# Reshaping a minibinder for TOM20

How can a small helical protein cover an oily patch while accommodating the charges around it? That is the problem at this site on TOM20, a mitochondrial import receptor subunit from Saccharomycetaceae, where aromatic and aliphatic side chains lie beside glutamates, arginines and serines.

Target sequence: MSQGNSIARALTITGVLAAVSLTGYALYFDHKRRNNPEFRKQLRQKVKKQAELQRKEQEEAKQVKLQNVREFLTQELVTDPIPSDPSQRETTFTTNVELGERLSMAPGKELESASKFYKALSVYPNPADLLGIYQRSVPEAVYEYIVMMIAILPPANISTFLSGAKDQVAAQQAESAAMAEANEIDE

Starting minibinder, 65 residues: MSSESSFARRFRRRALESALDFAISILDAIDEADDDDGDEEDKQKLKFAVLRFIIRFMVELYFND

Backbone model:
Amino acid sequence: MSQGNSIARALTITGVLAAVSLTGYALYFDHKRRNNPEFRKQLRQKVKKQAELQRKEQEEAKQVKLQNVREFLTQELVTDPIPSDPSQRETTFTTNVELGERLSMAPGKELESASKFYKALSVYPNPADLLGIYQRSVPEAVYEYIVMMIAILPPANISTFLSGAKDQVAAQQAESAAMAEANEIDE
Amino acid sequence: MSSESSFARRFRRRALESALDFAISILDAIDEADDDDGDEEDKQKLKFAVLRFIIRFMVELYFND
């Protein structure tokens, strides 16, 4: 076989196999669709059922993960509470950021790292800015845990921010109704 | 002197805010370099070095009366 024809032959064989496969699949699928309306209904139901099962599995996995994070954070705060003394906020902030950094570089310490960053966030006057900096600088796995911890137990400085967000909830209730309607599109 | 204290406070704050904005832009530049040969551990170490400077600026801005 000449070297110059090897690439052309491979492209031709690949193209022919792809064309035959697509053509055969299209003819088979079109034949089933025309001659068997029940087959189309079964296919749609199987796809919908598989998507529903996959979503349920993802939701259950999220709940298990969230429960593990909740248990870890609760125990951490009992063992090493966040100081309420305002004079200790700077030390708490700098110490916990440093610990979070070190732990994030250790394998398997993502939860521990996130709990330290969470403590530092809890004493910082402007947590939205700090969270944005975390998103840019902290490994994604650790950042995801930080967000989960905030959702589970919002710190007081973030609870004030969330109160302002509740004033936006009336508008978001209309959007939530639209999202529920979008989910019904599959039906 | 109250006027020197007020001027010094504003100058220091403006300088710290500029340094903070610059440090954050370095974090974004490190992410843009993500297309290079994928030295993710060295990138993460660099991000944390920058984070340490950001934290020092934040302490000066928000924990210093």

All structures and all verdicts on binding come from prediction, with nothing measured. Each mutant is built from, and compared with, the best design so far, called the template. Below, positions up to 64 belong to the binder and positions from 89 upward to the target.

## Leu27→Arg/Phe48→Tyr

In the binder's first helix, Leu27 touches target Arg136 and Ser137. In its second, Phe48 meets Glu101, Ser104, Met105 and Val138. What happens when both become more polar?

The mutant is far inferior by the score. It has no reliable predicted pose, so contacts cannot explain the loss, though a positive charge beside Arg136 is a plausible liability.

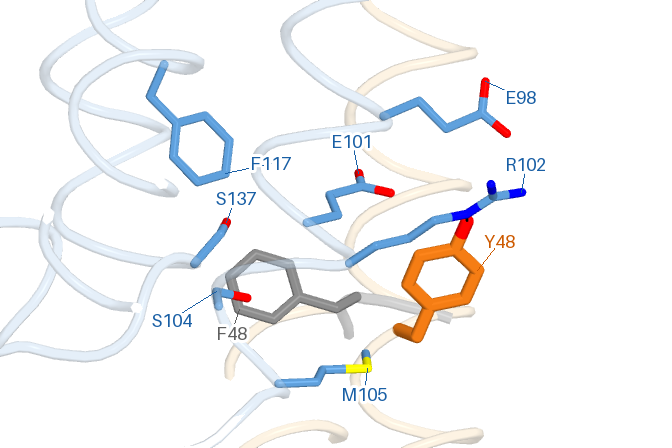
Phe48→Tyr near target Glu101, Ser104 and Met105, with the old side chain gray, the new one orange and target residues blue. The close-ups each come from a single predicted structure, whose polar contacts are dashed; the text counts only contacts that most of the models share.

## Met58→Leu/Tyr62→Glu/Phe63→Trp

Late in the second helix, Met58 touches target Phe93, Tyr124, Leu130 and Ile133; Tyr62 meets Tyr124 and Pro125; and Phe63 spans Arg89, Glu90, Phe93, Tyr124 and Pro125. How does replacing all three fare?

This mutant is superior by the score and becomes the template. Leu58 gives up Leu130, while Glu62 and Trp63 keep their predecessors' partners. The larger indole may cover the patch better, but no mutation can be credited alone.

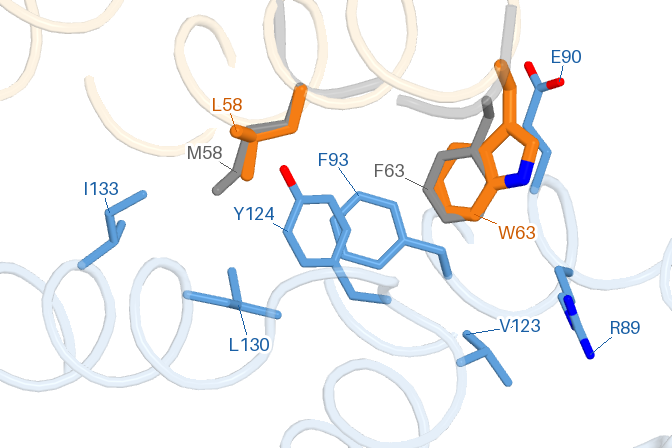
Phe63→Trp and Met58→Leu among target Arg89, Phe93, Tyr124 and Ile133.

## Ser2→His/Ile55→Val

Ser2, in a loop, has no lasting target contact, while Ile55 lies against target Phe93 and Val97. What comes of enlarging one and trimming the other?

By the score the result is superior, and both mutations carry forward. His2 makes no lasting contact either, and Val55 keeps the same partners, so the contacts leave the gain unexplained.

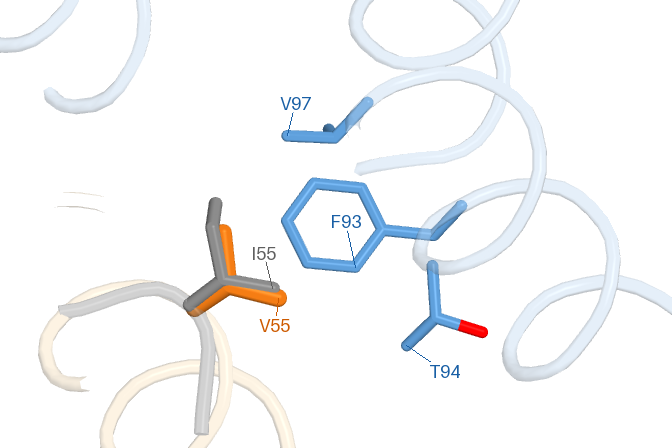
Ile55→Val beside target Phe93, Thr94 and Val97.

## Gln44→Ser/Leu58→Gln

Gln44 hydrogen-bonds to the backbone of target Ser137 and touches Pro139, while Leu58 sits among Phe93, Tyr124 and Ile133. How do serine and glutamine compare?

They prove far inferior by the score, and no dependable pose emerges. Serine may be too short for the hydrogen bond, and glutamine would put an amide in oily surroundings.

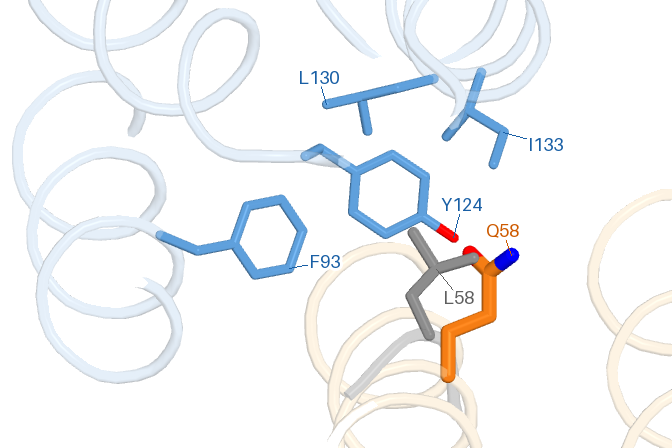
Leu58→Gln, laid onto the template's pose, near target Phe93, Tyr124 and Ile133.

## Leu27→Phe/Asp28→Asn/Leu58→Phe

Leu27 and Asp28 share target Arg136, the aspartate through a salt bridge, and Leu58 occupies the hydrophobic patch. What follows from two rings and a neutral amide?

The score rates this mutant far inferior, and its placement is uncertain. Asparagine cannot form the salt bridge, and a ring at 58 may crowd the patch.

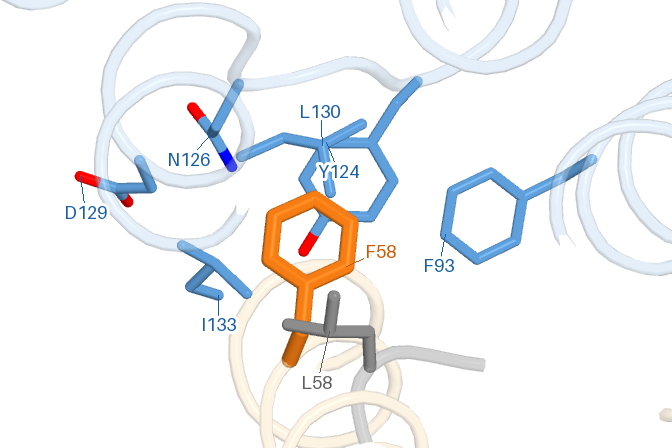
Leu58→Phe, overlaid on the template's pose, among target Phe93, Tyr124 and Ile133.

## Ile24→Trp/Asp28→Trp/Phe48→Tyr

Ile24 touches target Ile133 and Arg136, Asp28 pairs with Arg136, and Phe48 reaches from Glu101 to Pro139. What does added aromatic bulk do?

It leaves the design far inferior by the score. Trp24 adds Gly132, and Tyr48 hydrogen-bonds to Ser104 while leaving Val138 and Pro139. Trp28 touches Arg136 without pairing charges, which may matter more than the added surface.

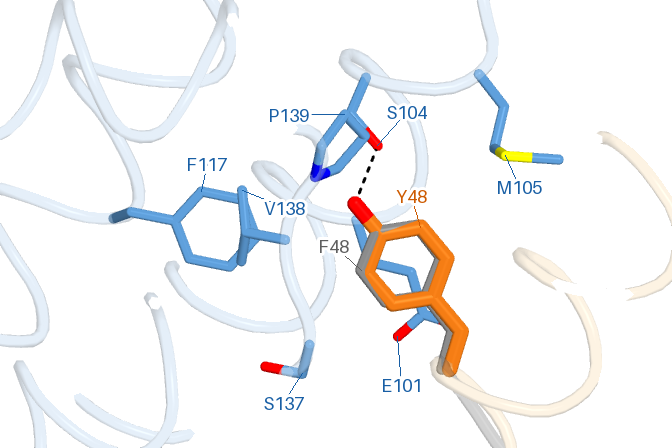
Phe48→Tyr with target Ser104, Met105, Val138 and Pro139.

## Phe48→Leu/Ala49→Leu/Leu58→Arg

Phe48 covers target Met105 and its neighbours, Ala49 has no lasting contact, and Leu58 rests on Phe93, Tyr124 and Ile133. How does this trio turn out?

It is far inferior by the score, with no trustworthy pose. Burying a charge at 58 is a likely cost, and losing the ring at 48 could add to it.

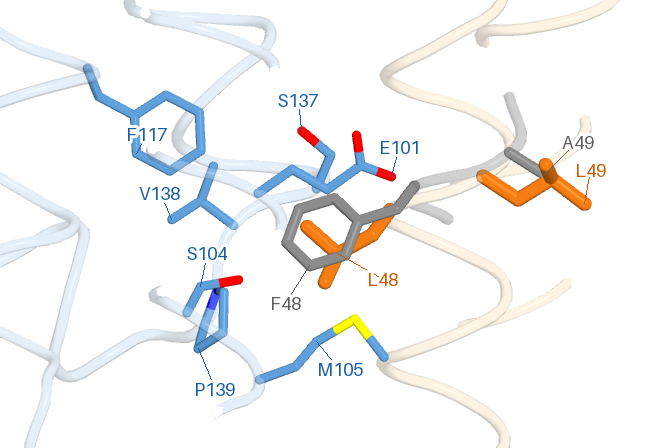
Phe48→Leu and Ala49→Leu near target Glu101, Ser104 and Met105.

## Leu27→Val/Leu58→Phe/Trp63→Asp

Leu27 touches target Arg136 and Ser137, while Leu58 and Trp63 share Phe93 and Tyr124. What if bulk is redistributed among them?

The outcome is far inferior by the score, and the prediction settles on no clear pose. Aspartate removes a broad ring and brings negative charge near Glu90; Phe58 may again fit poorly.

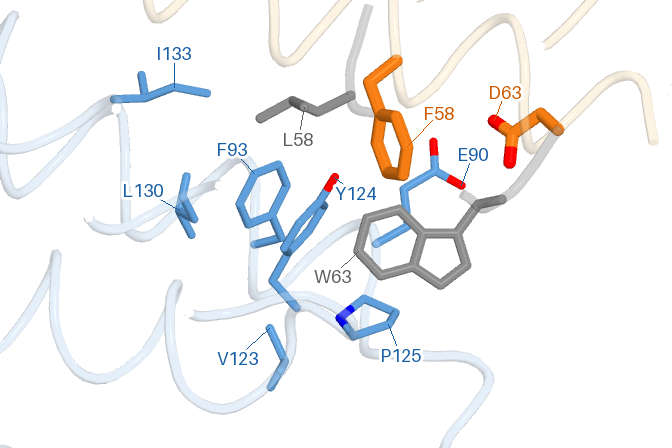
Trp63→Asp and Leu58→Phe, laid onto the template's pose, by target Glu90, Phe93 and Tyr124.

## Leu27→Arg/Phe48→Tyr

Leu27 still lies against target Arg136 and Ser137, and Phe48 against the Met105 region. How does this pair behave on the present template?

It is inferior by the score. Tyr48 hydrogen-bonds to Ser104, Arg27 to Ser137 and the Ile133 backbone, and binder Asp31 gains a salt bridge with Arg136. However, Arg27 sits near the like-charged Arg136, and Ile24 loses its contacts. These costs may outweigh the new bonds.

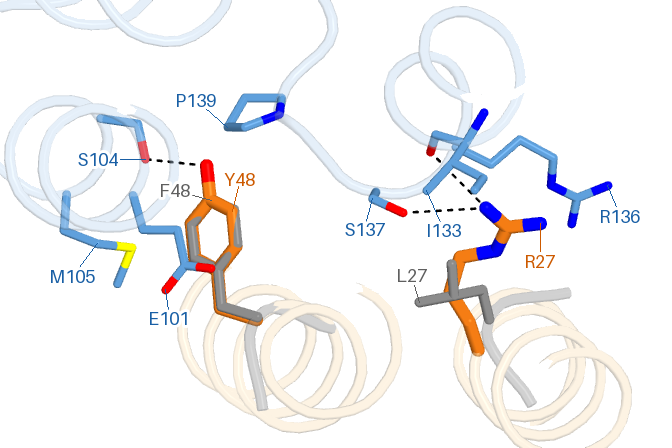
Phe48→Tyr and Leu27→Arg with target Ser104, Ile133, Arg136 and Ser137.

## Lys45→Pro/Leu58→Lys/Glu62→Thr

Lys45 touches target Met105, Leu58 fills the oily patch, and Glu62 meets Tyr124 and Pro125 while hydrogen-bonding to Asn126. Where do these mutations lead?

They give a mutant that is inferior by the score. Lys58 finds a salt bridge with Asp129 but abandons Phe93 and Ile133. Thr62 keeps only Pro125, Pro45 loses Met105, and Phe48 and Trp63 each shed a contact. The charge pair apparently cannot repay the lost packing, and proline may strain the helix.

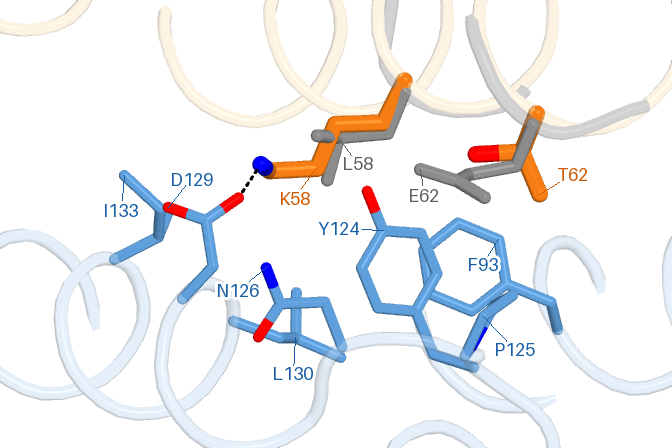
Leu58→Lys and Glu62→Thr near target Tyr124, Pro125, Asn126 and Asp129.

## Ile24→Leu/Leu27→Ala/Lys47→Ile

Ile24 and Leu27 lie along target Ile133, Arg136 and Ser137, and Lys47 hydrogen-bonds to the Arg136 backbone while touching Ser137. How does an all-aliphatic set do?

By the score, it is far inferior. Leu24 keeps its partners, but Ala27 no longer reaches the target, and Ile47 touches Ser137 without the hydrogen bond. A thinner hold on this edge is the likely cause.

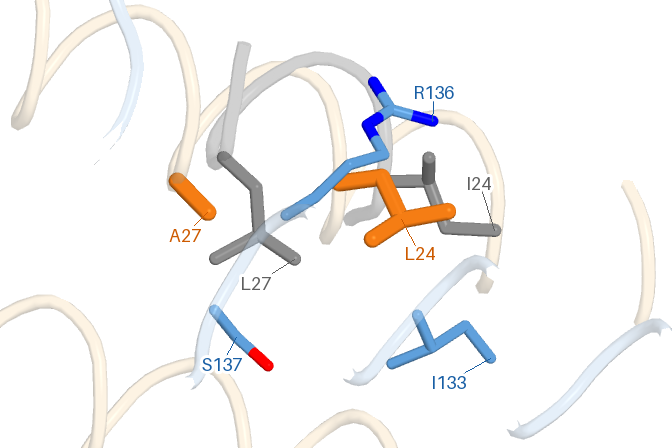
Ile24→Leu and Leu27→Ala facing target Ile133, Arg136 and Ser137.

## Ser6→Pro/Leu27→Arg

Ser6, early in the first helix, has no lasting target contact, whereas Leu27 meets Arg136 and Ser137. What do proline and arginine bring?

The pair is inferior by the score. Pro6 stays off the interface. Arg27 again makes its hydrogen bonds close to Arg136, and Ile24 again loses contact. The repetition points toward arginine, although proline could also disturb the helix.

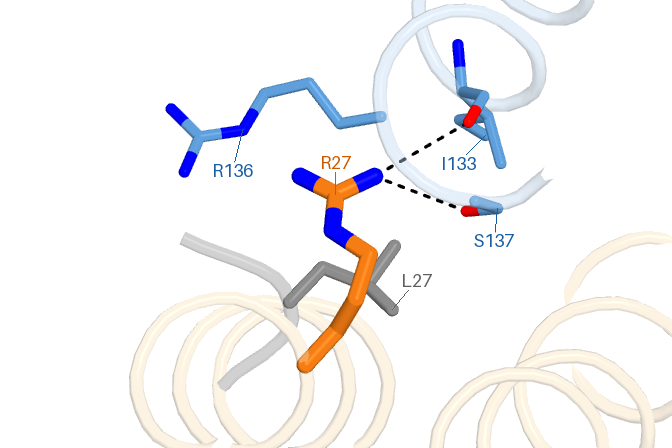
Leu27→Arg beside target Ile133, Arg136 and Ser137.

## Leu27→Tyr/Ile54→Phe/Leu58→Val

Leu27 touches target Arg136 and Ser137, while Ile54 and Leu58 share Ile133. What happens when two grow and the third shrinks?

The mutant is about level by the score, so the template stays. Tyr27 adds Ile133 and a backbone hydrogen bond with Arg136, Phe54 keeps Ile133, and Val58 retains only Phe93 and Tyr124. Binder Leu20 and Asp31 gain contacts as Ile24 and Lys45 lose theirs. Gains and losses seem to cancel.

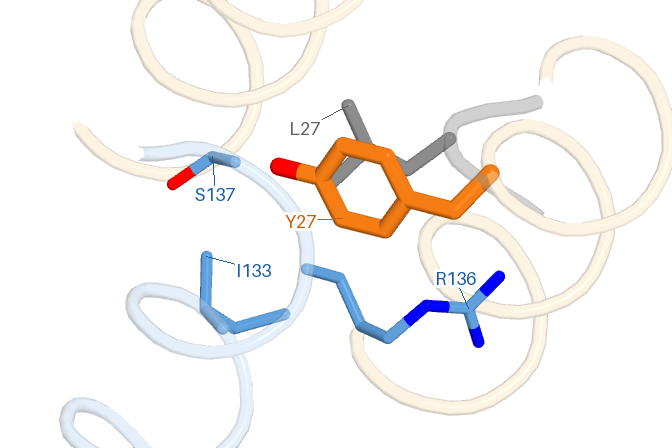
Leu27→Tyr next to target Ile133, Arg136 and Ser137.

## Arg52→Phe/Val59→Asn/Glu62→Lys

Arg52 forms a salt bridge with target Glu101, Val59 touches Glu90 and Phe93, and Glu62 hydrogen-bonds to Asn126. How does changing the character of each play out?

The score marks it far inferior, and no firm pose is predicted. Losing the charge pair and setting an amide against Phe93 are both plausible causes.

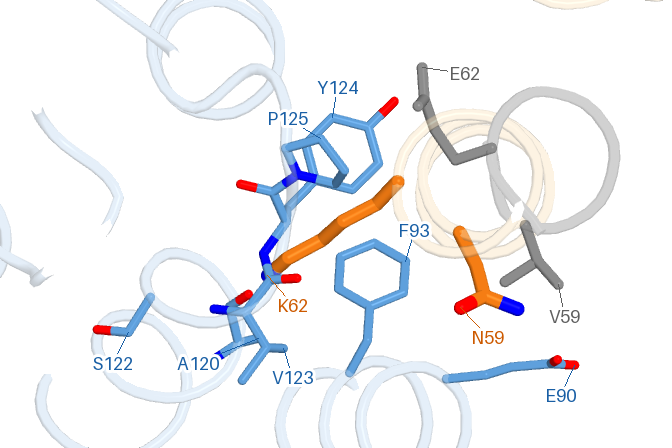
Val59→Asn and Glu62→Lys, overlaid on the template's pose, near target Glu90, Phe93 and Tyr124.

## Gly38→Leu/Phe48→Tyr/Asn64→His

Loop residues Gly38 and Asn64 have no lasting target contacts, while Phe48 meets Glu101, Ser104, Met105, Val138 and Pro139. What does this combination yield?

It is superior by the score and becomes the template. Tyr48 keeps Glu101 and Met105 and hydrogen-bonds to Ser104, leaving Val138 and Pro139. His64 touches and hydrogen-bonds to Glu90, while Leu38 makes no lasting contact. Either bond may help, and the earlier losses with Tyr48 may reflect its companion mutations.

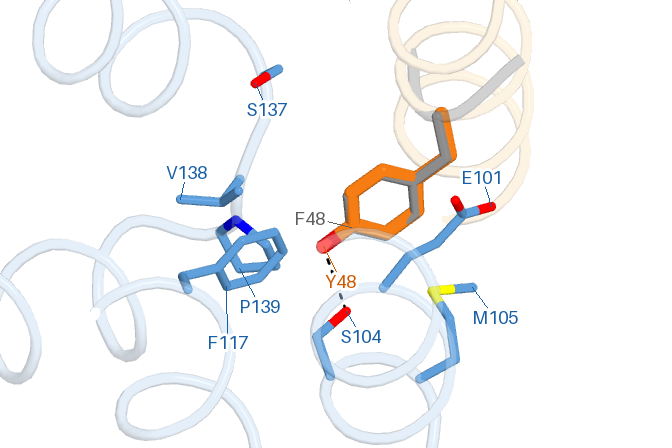
Phe48→Tyr among target Glu101, Ser104 and Met105.

## Lys47→Glu/Tyr48→Gln/His64→Lys

Lys47 now touches only target Ser137, while Tyr48 and His64 hydrogen-bond to Ser104 and Glu90. How do other polar residues serve here?

They are far inferior by the score. Glu47 and Gln48 keep the same partners, Lys64 forms a salt bridge with Glu90, and Arg52 adds packing against Glu101. Gln44 loses its bond to the Ser137 backbone. That loss or the missing ring at 48 may matter, but the contacts explain little of so large a drop.

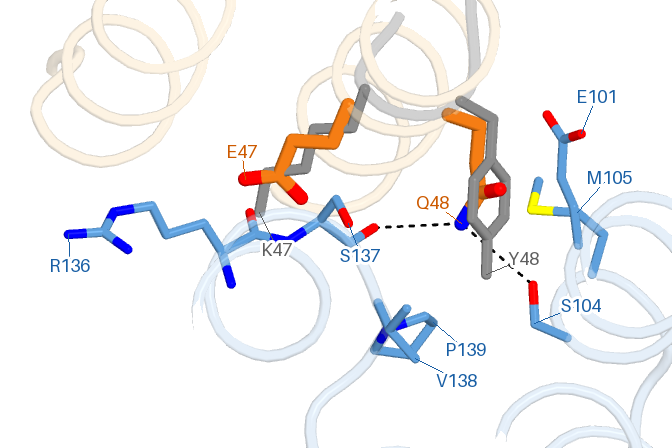
Tyr48→Gln and Lys47→Glu near target Ser104, Met105 and Ser137.

## Glu32→Ala/Lys45→Arg

Glu32, in the first helix, has no lasting target contact, and Lys45 leans on target Met105. What is the effect of alanine and arginine?

The score is essentially unchanged, and the template is kept. Ala32 stays off the interface and Arg45 only grazes Met105, suggesting that this contact contributes little.

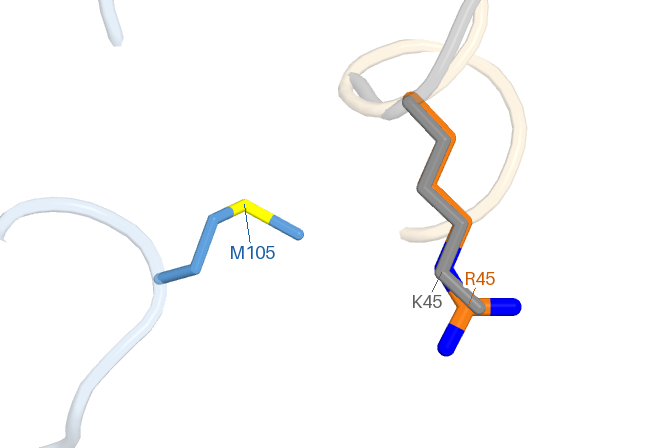
Lys45→Arg beside target Met105.

## Asp28→Arg/Lys47→Pro/Leu58→Tyr

Asp28 pairs with target Arg136, Lys47 touches Ser137, and Leu58 sits on Phe93, Tyr124 and Ile133. How does the binder take these replacements?

This mutant is far inferior by the score and lacks a credible pose. Arg28 would face a like charge, Pro47 could distort the second helix, and Tyr58 may be too bulky.

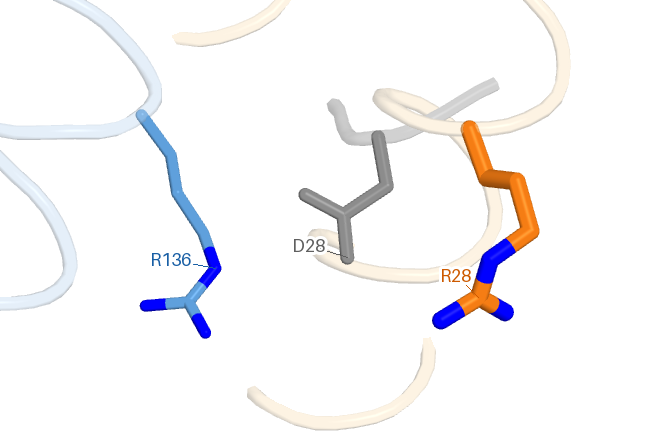
Asp28→Arg, laid onto the template's pose, by target Arg136.

## What does this target want from a binder?

The best design carries Ser2→His/Gly38→Leu/Phe48→Tyr/Ile55→Val/Met58→Leu/Tyr62→Glu/Phe63→Trp/Asn64→His. It is far superior to the start by the score, and its interface is predicted with confidence.

Final sequence: MHSESSFARRFRRRALESALDFAISILDAIDEADDDDLDEEDKQKLKYAVLRFIVRFLVELEWHD

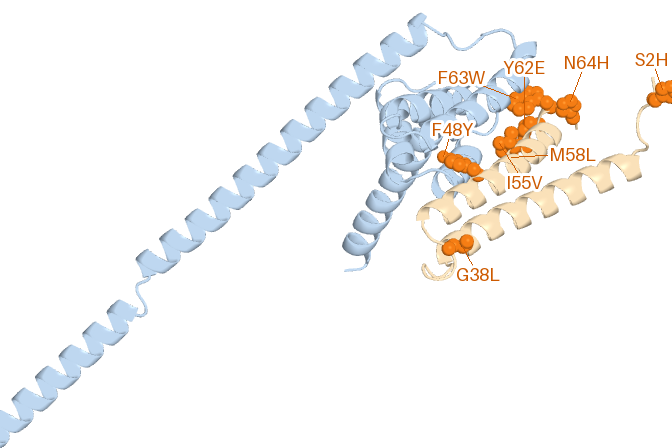
The whole final complex, with the target pale blue, the binder pale orange and side chains that differ from the start as orange spheres.

The predictions favor a hydrophobic face on the binder's second helix, where Ile54, Val55, Leu58 and Val59 together cover target Phe93, Val97, Tyr124 and Ile133. A modest aliphatic side chain seems to suit position 58, since every mutant with a polar, charged or aromatic residue there loses ground. A broad ring at 63 spans Phe93, Tyr124 and Pro125, and another at 48 covers Met105.

Around this core, they favor matched polar partners: Asp28 for target Arg136, Arg52 for Glu101, Gln44 for the Ser137 backbone, Tyr48 for Ser104 and His64 for Glu90. Along Arg136 and Ser137, they favor keeping Ile24, Lys47 and a substantial uncharged residue at 27, such as leucine.

They disfavor positive charge beside Arg136, proline within the helices, and trading core packing for a new salt bridge. Because every mutant combines several mutations, these preferences remain inferences about individual positions.